# Recognition of a Helix-Turn-Helix Regulator by a Minibinder

An arginine stands out on the helix-turn-helix transcriptional regulator from Weissella confusa. The starting design, a 79-residue minibinder, meets this target residue with a tyrosine, a salt-bridging glutamate and an aspartate that hydrogen-bonds to its backbone. All structures and binding effects described here are computed predictions, and none is measured.

Target sequence: MGLRELRKARRLTQRQVADRLGIPQNTLSRYESGKRNAVDFAHVYKLSKFYNVAPGEINPKYSDLEGK

Starting binder: SIDPDAVVAEIVSRARARGVNVISARREGDKYVFIVSKNGKPPKTYTITVKELVSSFIDLGEEFLENMVEDLDILALQN

Folding the sequences together gives this model.
């Protein structure tokens, strides 16, 4: 399930998530559309905790962290 | 150069086409303030600075318009 789908399932605006996490909205937009291939580590952590999903689901570089 | 009023007008037009009741979309100083409602939910307020509106449209173009319209729709449906 992608980042856009995770956000929409929670009925949150892109603005609300961006503001809550301190991620620039255009950066979040690029993560959600796939135009930016790698979510930065600091953002992976924030998004993983916010959506309660494994870091590897957000960026495969961190898939060996087993959802911690 | 970018005309921010024209960008806002296009966002309002698209939001209305999706069934969002755009009660107002007004420039208030250095910000635009949208008041929206849908499906009998209480009205909600969305605010964006003129600077962010223009820079986001320059950066993302159509994707920014789509993001704004989606946000207004989601916001209008929140409790």

That arginine is target Arg15. The binder's third strand lies beside it, the second helix reaches target Asn26 and Arg30, and the third helix runs from target Ser33 across Gln14 to the loop of Arg11, Leu12 and Thr13. Each candidate is built from the best design so far, called the baseline, and compared with it.

## The helices and the neighbouring strand

The first candidate changes binder aspartate 59 to lysine. In the second helix, Asp59 hydrogen-bonds to target Asn26 and forms a salt bridge with Arg30. The predicted binding outlook is negative, and the edit is dropped. No reliable bound arrangement emerges, but a positive charge facing the target's arginine would plausibly turn attraction into repulsion.

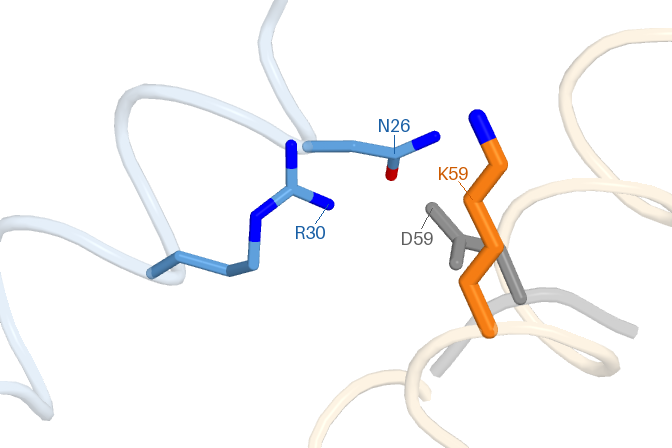
Aspartate 59 to lysine beside target Asn26 and Arg30, with the old side chain gray, the new one orange and target residues blue. In every panel, a dashed line is a polar contact in that particular model; the description keeps to bonds found in a majority of the models.

The next candidate changes isoleucine 74 to proline and leucine 75 to methionine in the binder's third helix. Ile74 rests against target Arg11, Leu12 and Thr13, while Leu75 only grazes target Thr13 and Gln16. With these edits, the binder is predicted to hold the target far less firmly, and neither is kept. Its placement becomes uncertain. Proline lacks the backbone hydrogen that a helix needs and is a natural suspect, although the pair's effects cannot be separated.

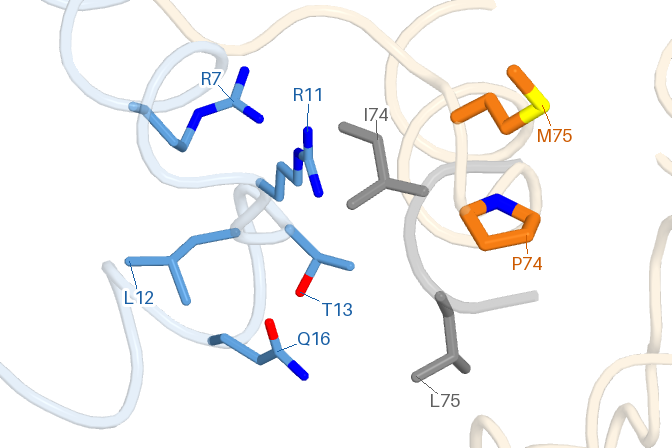
Isoleucine 74 to proline and leucine 75 to methionine, overlaid on the baseline pose with target Arg7, Arg11, Leu12, Thr13 and Gln16.

Binder tyrosine 46 to phenylalanine comes with aspartate 59 to phenylalanine. Tyr46, on the third strand, lies against target Arg15 and hydrogen-bonds to it, and Asp59 engages target Asn26 and Arg30. In terms of predicted binding, the pair is a large step backward and is discarded. The new contacts cannot be established. Both edits remove hydrogen-bonding groups, so either could account for the loss.

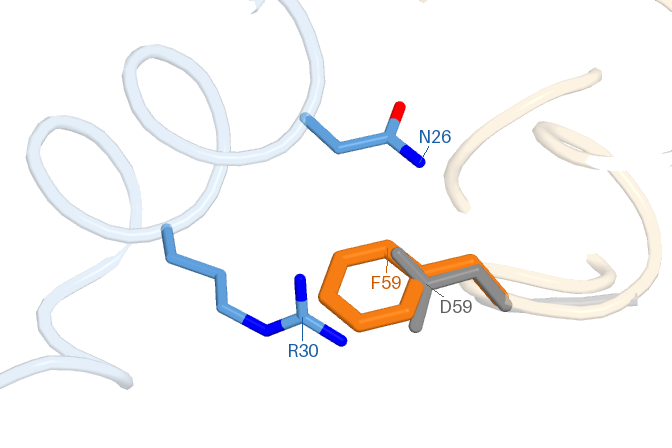
Aspartate 59 to phenylalanine, overlaid on the baseline pose with target Asn26 and Arg30.

Binder isoleucine 74 to leucine moves a branch in the side chain that covers the target's Arg11 to Thr13 loop. The computed outlook is negative, so isoleucine stays. The model offers no dependable complex. Since the two residues share size and hydrophobicity, the loop probably discriminates by shape.

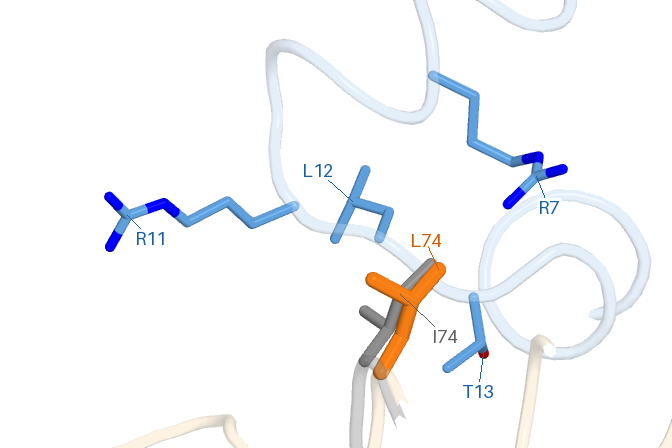
Isoleucine 74 to leucine beside target Arg7, Arg11, Leu12 and Thr13.

Another third-helix candidate changes binder aspartate 71 to tyrosine. Asp71 sits against target Thr13 and Gln14 and hydrogen-bonds to the backbone of Gln14 and Arg15. With tyrosine, the binder is expected to grip much less firmly, and the edit is rejected. No convincing pose remains. A small carboxylate suits the exposed backbone amides at the start of a target helix, a role that a bulky ring is unlikely to fill.

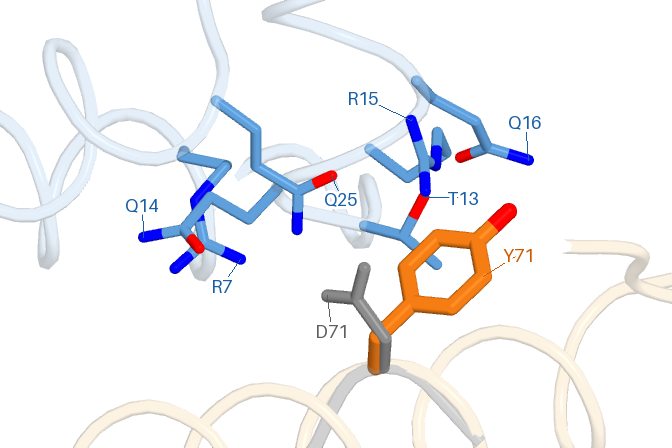
Aspartate 71 to tyrosine, overlaid on the baseline pose with target residues including Thr13, Gln14, Arg15 and Gln16.

## Around target Arg15 and the preceding loop

Binder tyrosine 46 to tryptophan is paired with glutamine 78 to glutamate. Tyr46 contacts target Arg15, while Gln78, in the binder's terminal loop, hydrogen-bonds to target Gln16 and the backbone of Arg11. For modelled binding this is a step back, and the baseline stands. The bound geometry is unresolved. Tryptophan may fit poorly, or glutamate may suffer from being unable to donate a hydrogen bond.

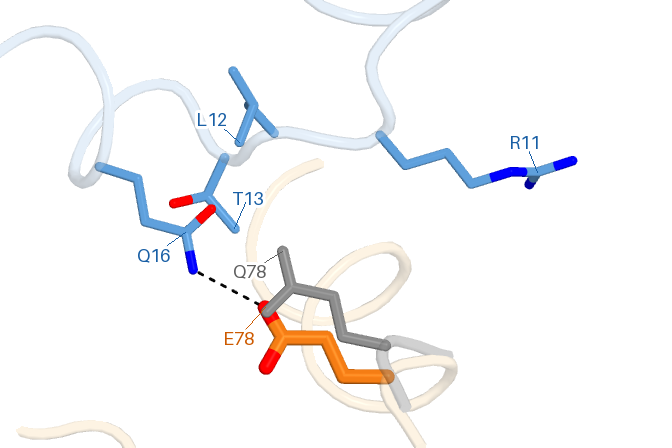
Glutamine 78 to glutamate beside target Arg11, Leu12, Thr13 and Gln16.

The following candidate changes binder glutamate 52 to serine and leucine 75 to glutamate. Glu52, in the second helix, forms the salt bridge to target Arg15, and Leu75 brushes target Thr13 and Gln16. The predicted outlook is strongly negative, and both edits are dropped. The binder cannot be placed with confidence. One edit removes an ion pair and the other puts charge at a hydrophobic position, but this candidate alone cannot apportion the damage.

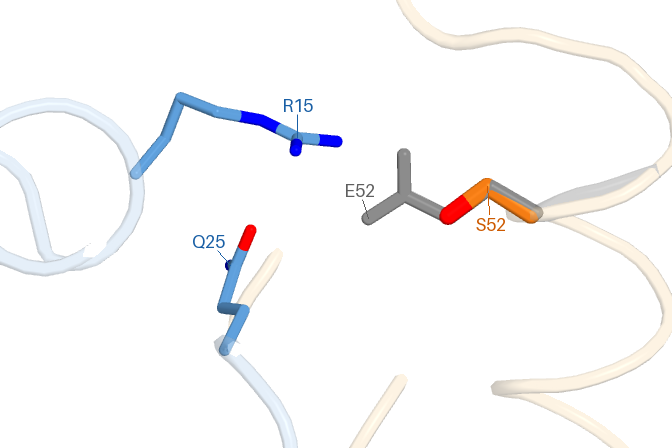
Glutamate 52 to serine, overlaid on the baseline pose with target Arg15 and Gln25.

Binder glutamine 78 to alanine acts alone on the side chain that reaches target Gln16 and the Arg11 backbone. With alanine, the modelled binder holds the target less firmly, so glutamine remains. No trustworthy pose is found. A methyl group cannot make the amide's hydrogen bonds, which appear to matter even so near the end of the chain.

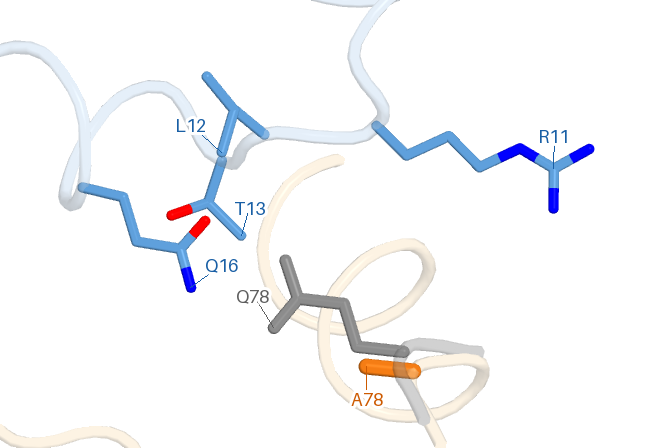
Glutamine 78 to alanine beside target Arg11, Leu12, Thr13 and Gln16.

## The polar middle and its flanks

Binder asparagine 67 to aspartate adds a charge to the third helix, where Asn67 lies against target Gln14 and hydrogen-bonds to it and to Ser29. In terms of predicted binding, this is neither a gain nor a loss, and the baseline is unchanged. Asp67 keeps those contacts and adds a salt bridge to target Arg4, while binder Glu63 loses its hydrogen bond to target Ser29. The two changes may offset each other.

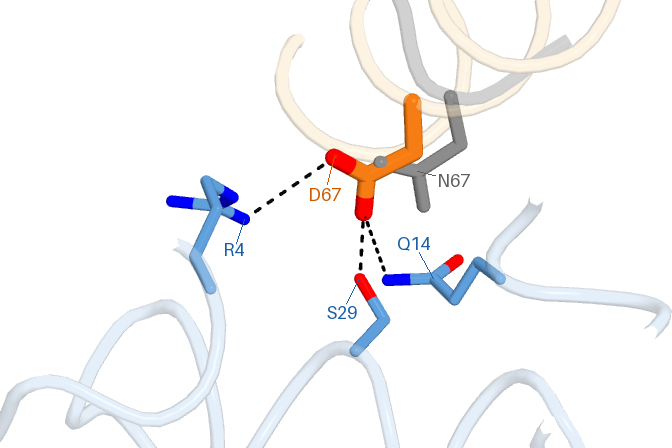
Asparagine 67 to aspartate beside target Arg4, Gln14 and Ser29.

Binder glutamate 52 to phenylalanine puts an aromatic ring in place of the salt-bridge partner of target Arg15. The computed outlook is roughly neutral, and the edit is not adopted. Phe52 leans on target Asn26, and the backbone of binder Thr47 gains a hydrogen bond to target Arg15, while binder Asp59 loses its bond to target Asn26. The salt bridge thus seems replaceable when other contacts compensate.

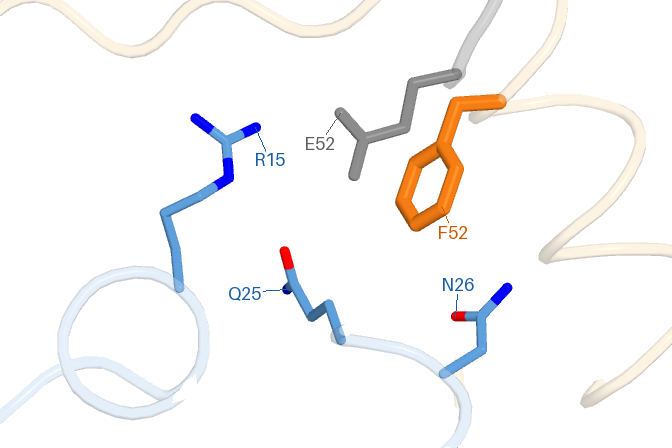
Glutamate 52 to phenylalanine beside target Arg15, Gln25 and Asn26.

Binder leucine 75 to histidine alters a residue with only glancing contact to target Thr13 and Gln16. With histidine, the binder is predicted to hold far less firmly, and leucine is retained. The complex is poorly defined, and such faint original contacts do not explain so large a loss. Leucine may support the binder's own fold, which would also fit the poor results of the pairs containing methionine or glutamate here.

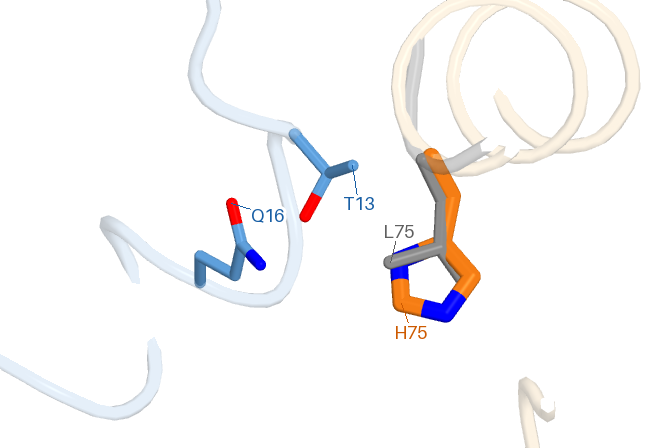
Leucine 75 to histidine beside target Thr13 and Gln16.

Binder isoleucine 2 to valine accompanies a repeat of asparagine 67 to aspartate. Ile2 lies in a loop with no persistent target contact, and Asn67 meets target Gln14 and Ser29. Predicted binding is about level with the baseline, and neither edit is carried forward. Asp67 again keeps its contacts and pairs with target Arg4, as binder Glu63 loses its bond to target Ser29. Val2 makes no steady contact and appears to contribute little.

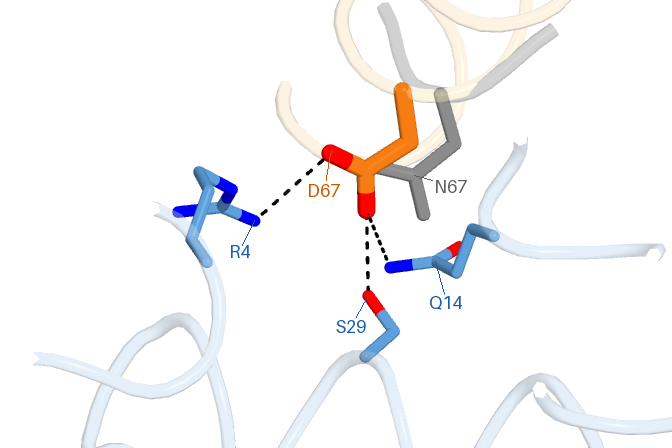
Asparagine 67 to aspartate in the paired candidate, with target Arg4, Gln14 and Ser29.

Binder asparagine 67 to leucine offers target Gln14 and Ser29 a hydrocarbon of similar size to the amide. The outlook for binding is negative in the model, and the edit is set aside. No pose is well supported. Since aspartate is tolerated and leucine is not, this position probably needs a hydrogen-bond acceptor.

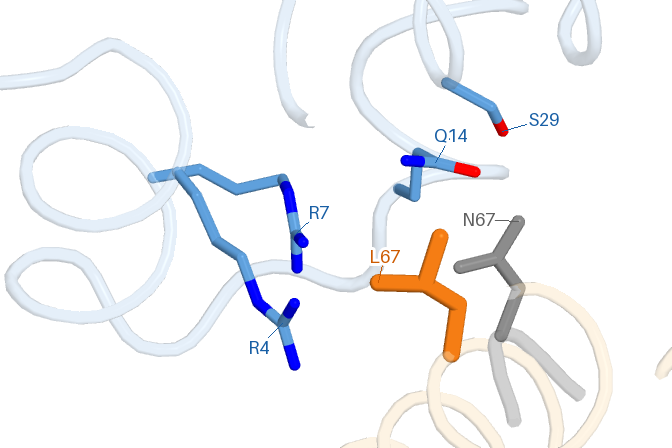
Asparagine 67 to leucine beside target Arg4, Arg7, Gln14 and Ser29.

## The second helix and the surrounding scaffold

Binder leucine 60 to alanine is combined with glutamine 78 to tyrosine. Leu60, in the second helix, nestles against target Asn26 and Arg30, and Gln78 bonds to target Arg11 and Gln16. With both edits, the expected hold is much weaker, and the baseline stays. The binder's position is uncertain. Reduced packing and loss of the amide could both contribute, the latter in keeping with the earlier alanine at position 78.

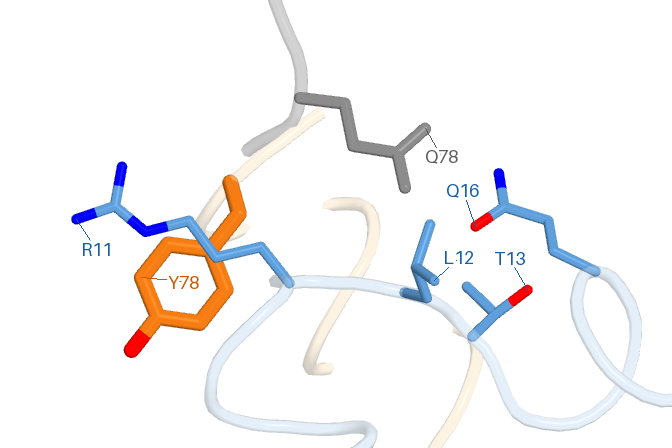
Glutamine 78 to tyrosine beside target Arg11, Leu12, Thr13 and Gln16.

In the binder's first helix, a candidate changes glutamate 10 to aspartate and alanine 17 to lysine. Neither original residue touches the target consistently. In terms of predicted binding, the pair is a large improvement and becomes the new baseline. The new residues also lack steady target contacts, so the interface does not explain the gain. An effect on the binder's fold or charge distribution is possible, and neither edit can be credited alone.

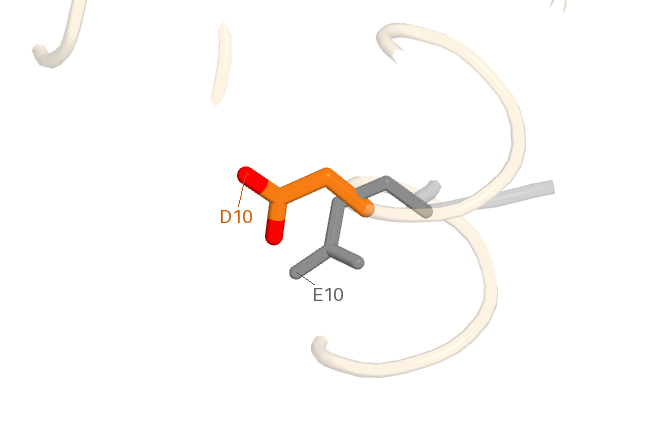
Glutamate 10 to aspartate, with no target residue near enough to be drawn.

On that baseline, binder serine 56 to tryptophan enlarges a second-helix residue that has no lasting contact with the target. The predicted outlook is positive, and the edit is kept. Trp56 settles against target Gln25 and Asn26. Meanwhile, target Arg15 gains a hydrogen bond to the backbone of binder Thr47 and loses the one to binder Tyr46. The broad indole ring probably covers surface that serine cannot reach, since even polar side chains offer methylene groups and flat amides for packing.

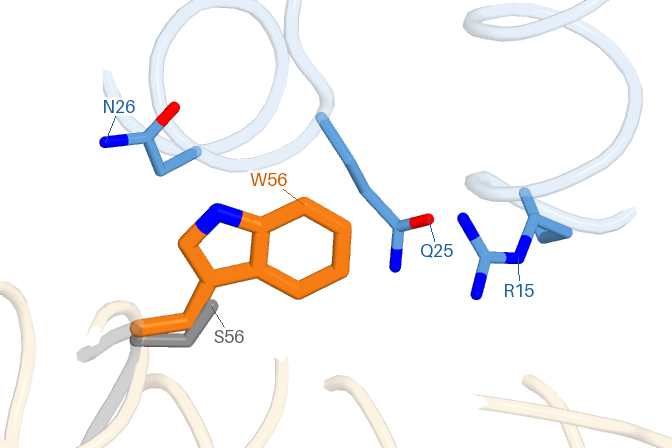
Serine 56 to tryptophan beside target Arg15, Gln25 and Asn26.

## The interface as a whole

The best design carries glutamate 10 to aspartate, alanine 17 to lysine and serine 56 to tryptophan. Its predicted binding is far better than that of the starting design, and its interface is modelled with confidence.

Final binder: SIDPDAVVADIVSRARKRGVNVISARREGDKYVFIVSKNGKPPKTYTITVKELVSWFIDLGEEFLENMVEDLDILALQN

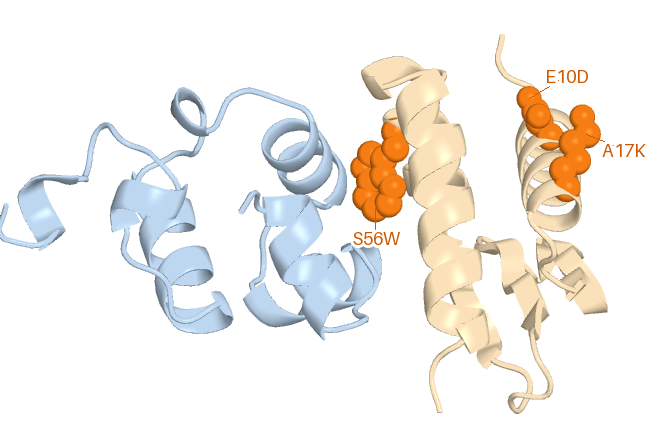
The whole final complex, with the target pale blue, the binder pale orange and side chains that differ from the start as orange spheres.

The predictions favor a binder that meets this basic, polar surface with acids, hydrogen-bonding groups and closely fitted packing. Single edits give the clearest support to a small carboxylate at binder position 71 for the backbone of target Gln14 and Arg15, isoleucine at 74 for the target loop, and glutamine at 78 for target Arg11 and Gln16. They also favor asparagine or aspartate at binder position 67, aspartate at 59 opposite target Arg30, and tryptophan at 56 over target Gln25 and Asn26.

Binder Tyr46, the Thr47 backbone and Glu52 surround target Arg15, although phenylalanine is tolerated at 52. Binder Leu60 lies against target Asn26, but like Tyr46 it is edited only in pairs. Binder Glu63 bonds to target Ser33 and binder Glu70 pairs with target Arg7 and Lys8, with neither tested. Beyond the main contacts, the predictions favor keeping binder Leu75 and taking Asp10 and Lys17 together.

They disfavor a positive charge at binder position 59, a hydrocarbon at 67, a bulky ring at 71, a reshaped or probably a helix-breaking residue at 74, histidine at 75 and loss of the amide at 78.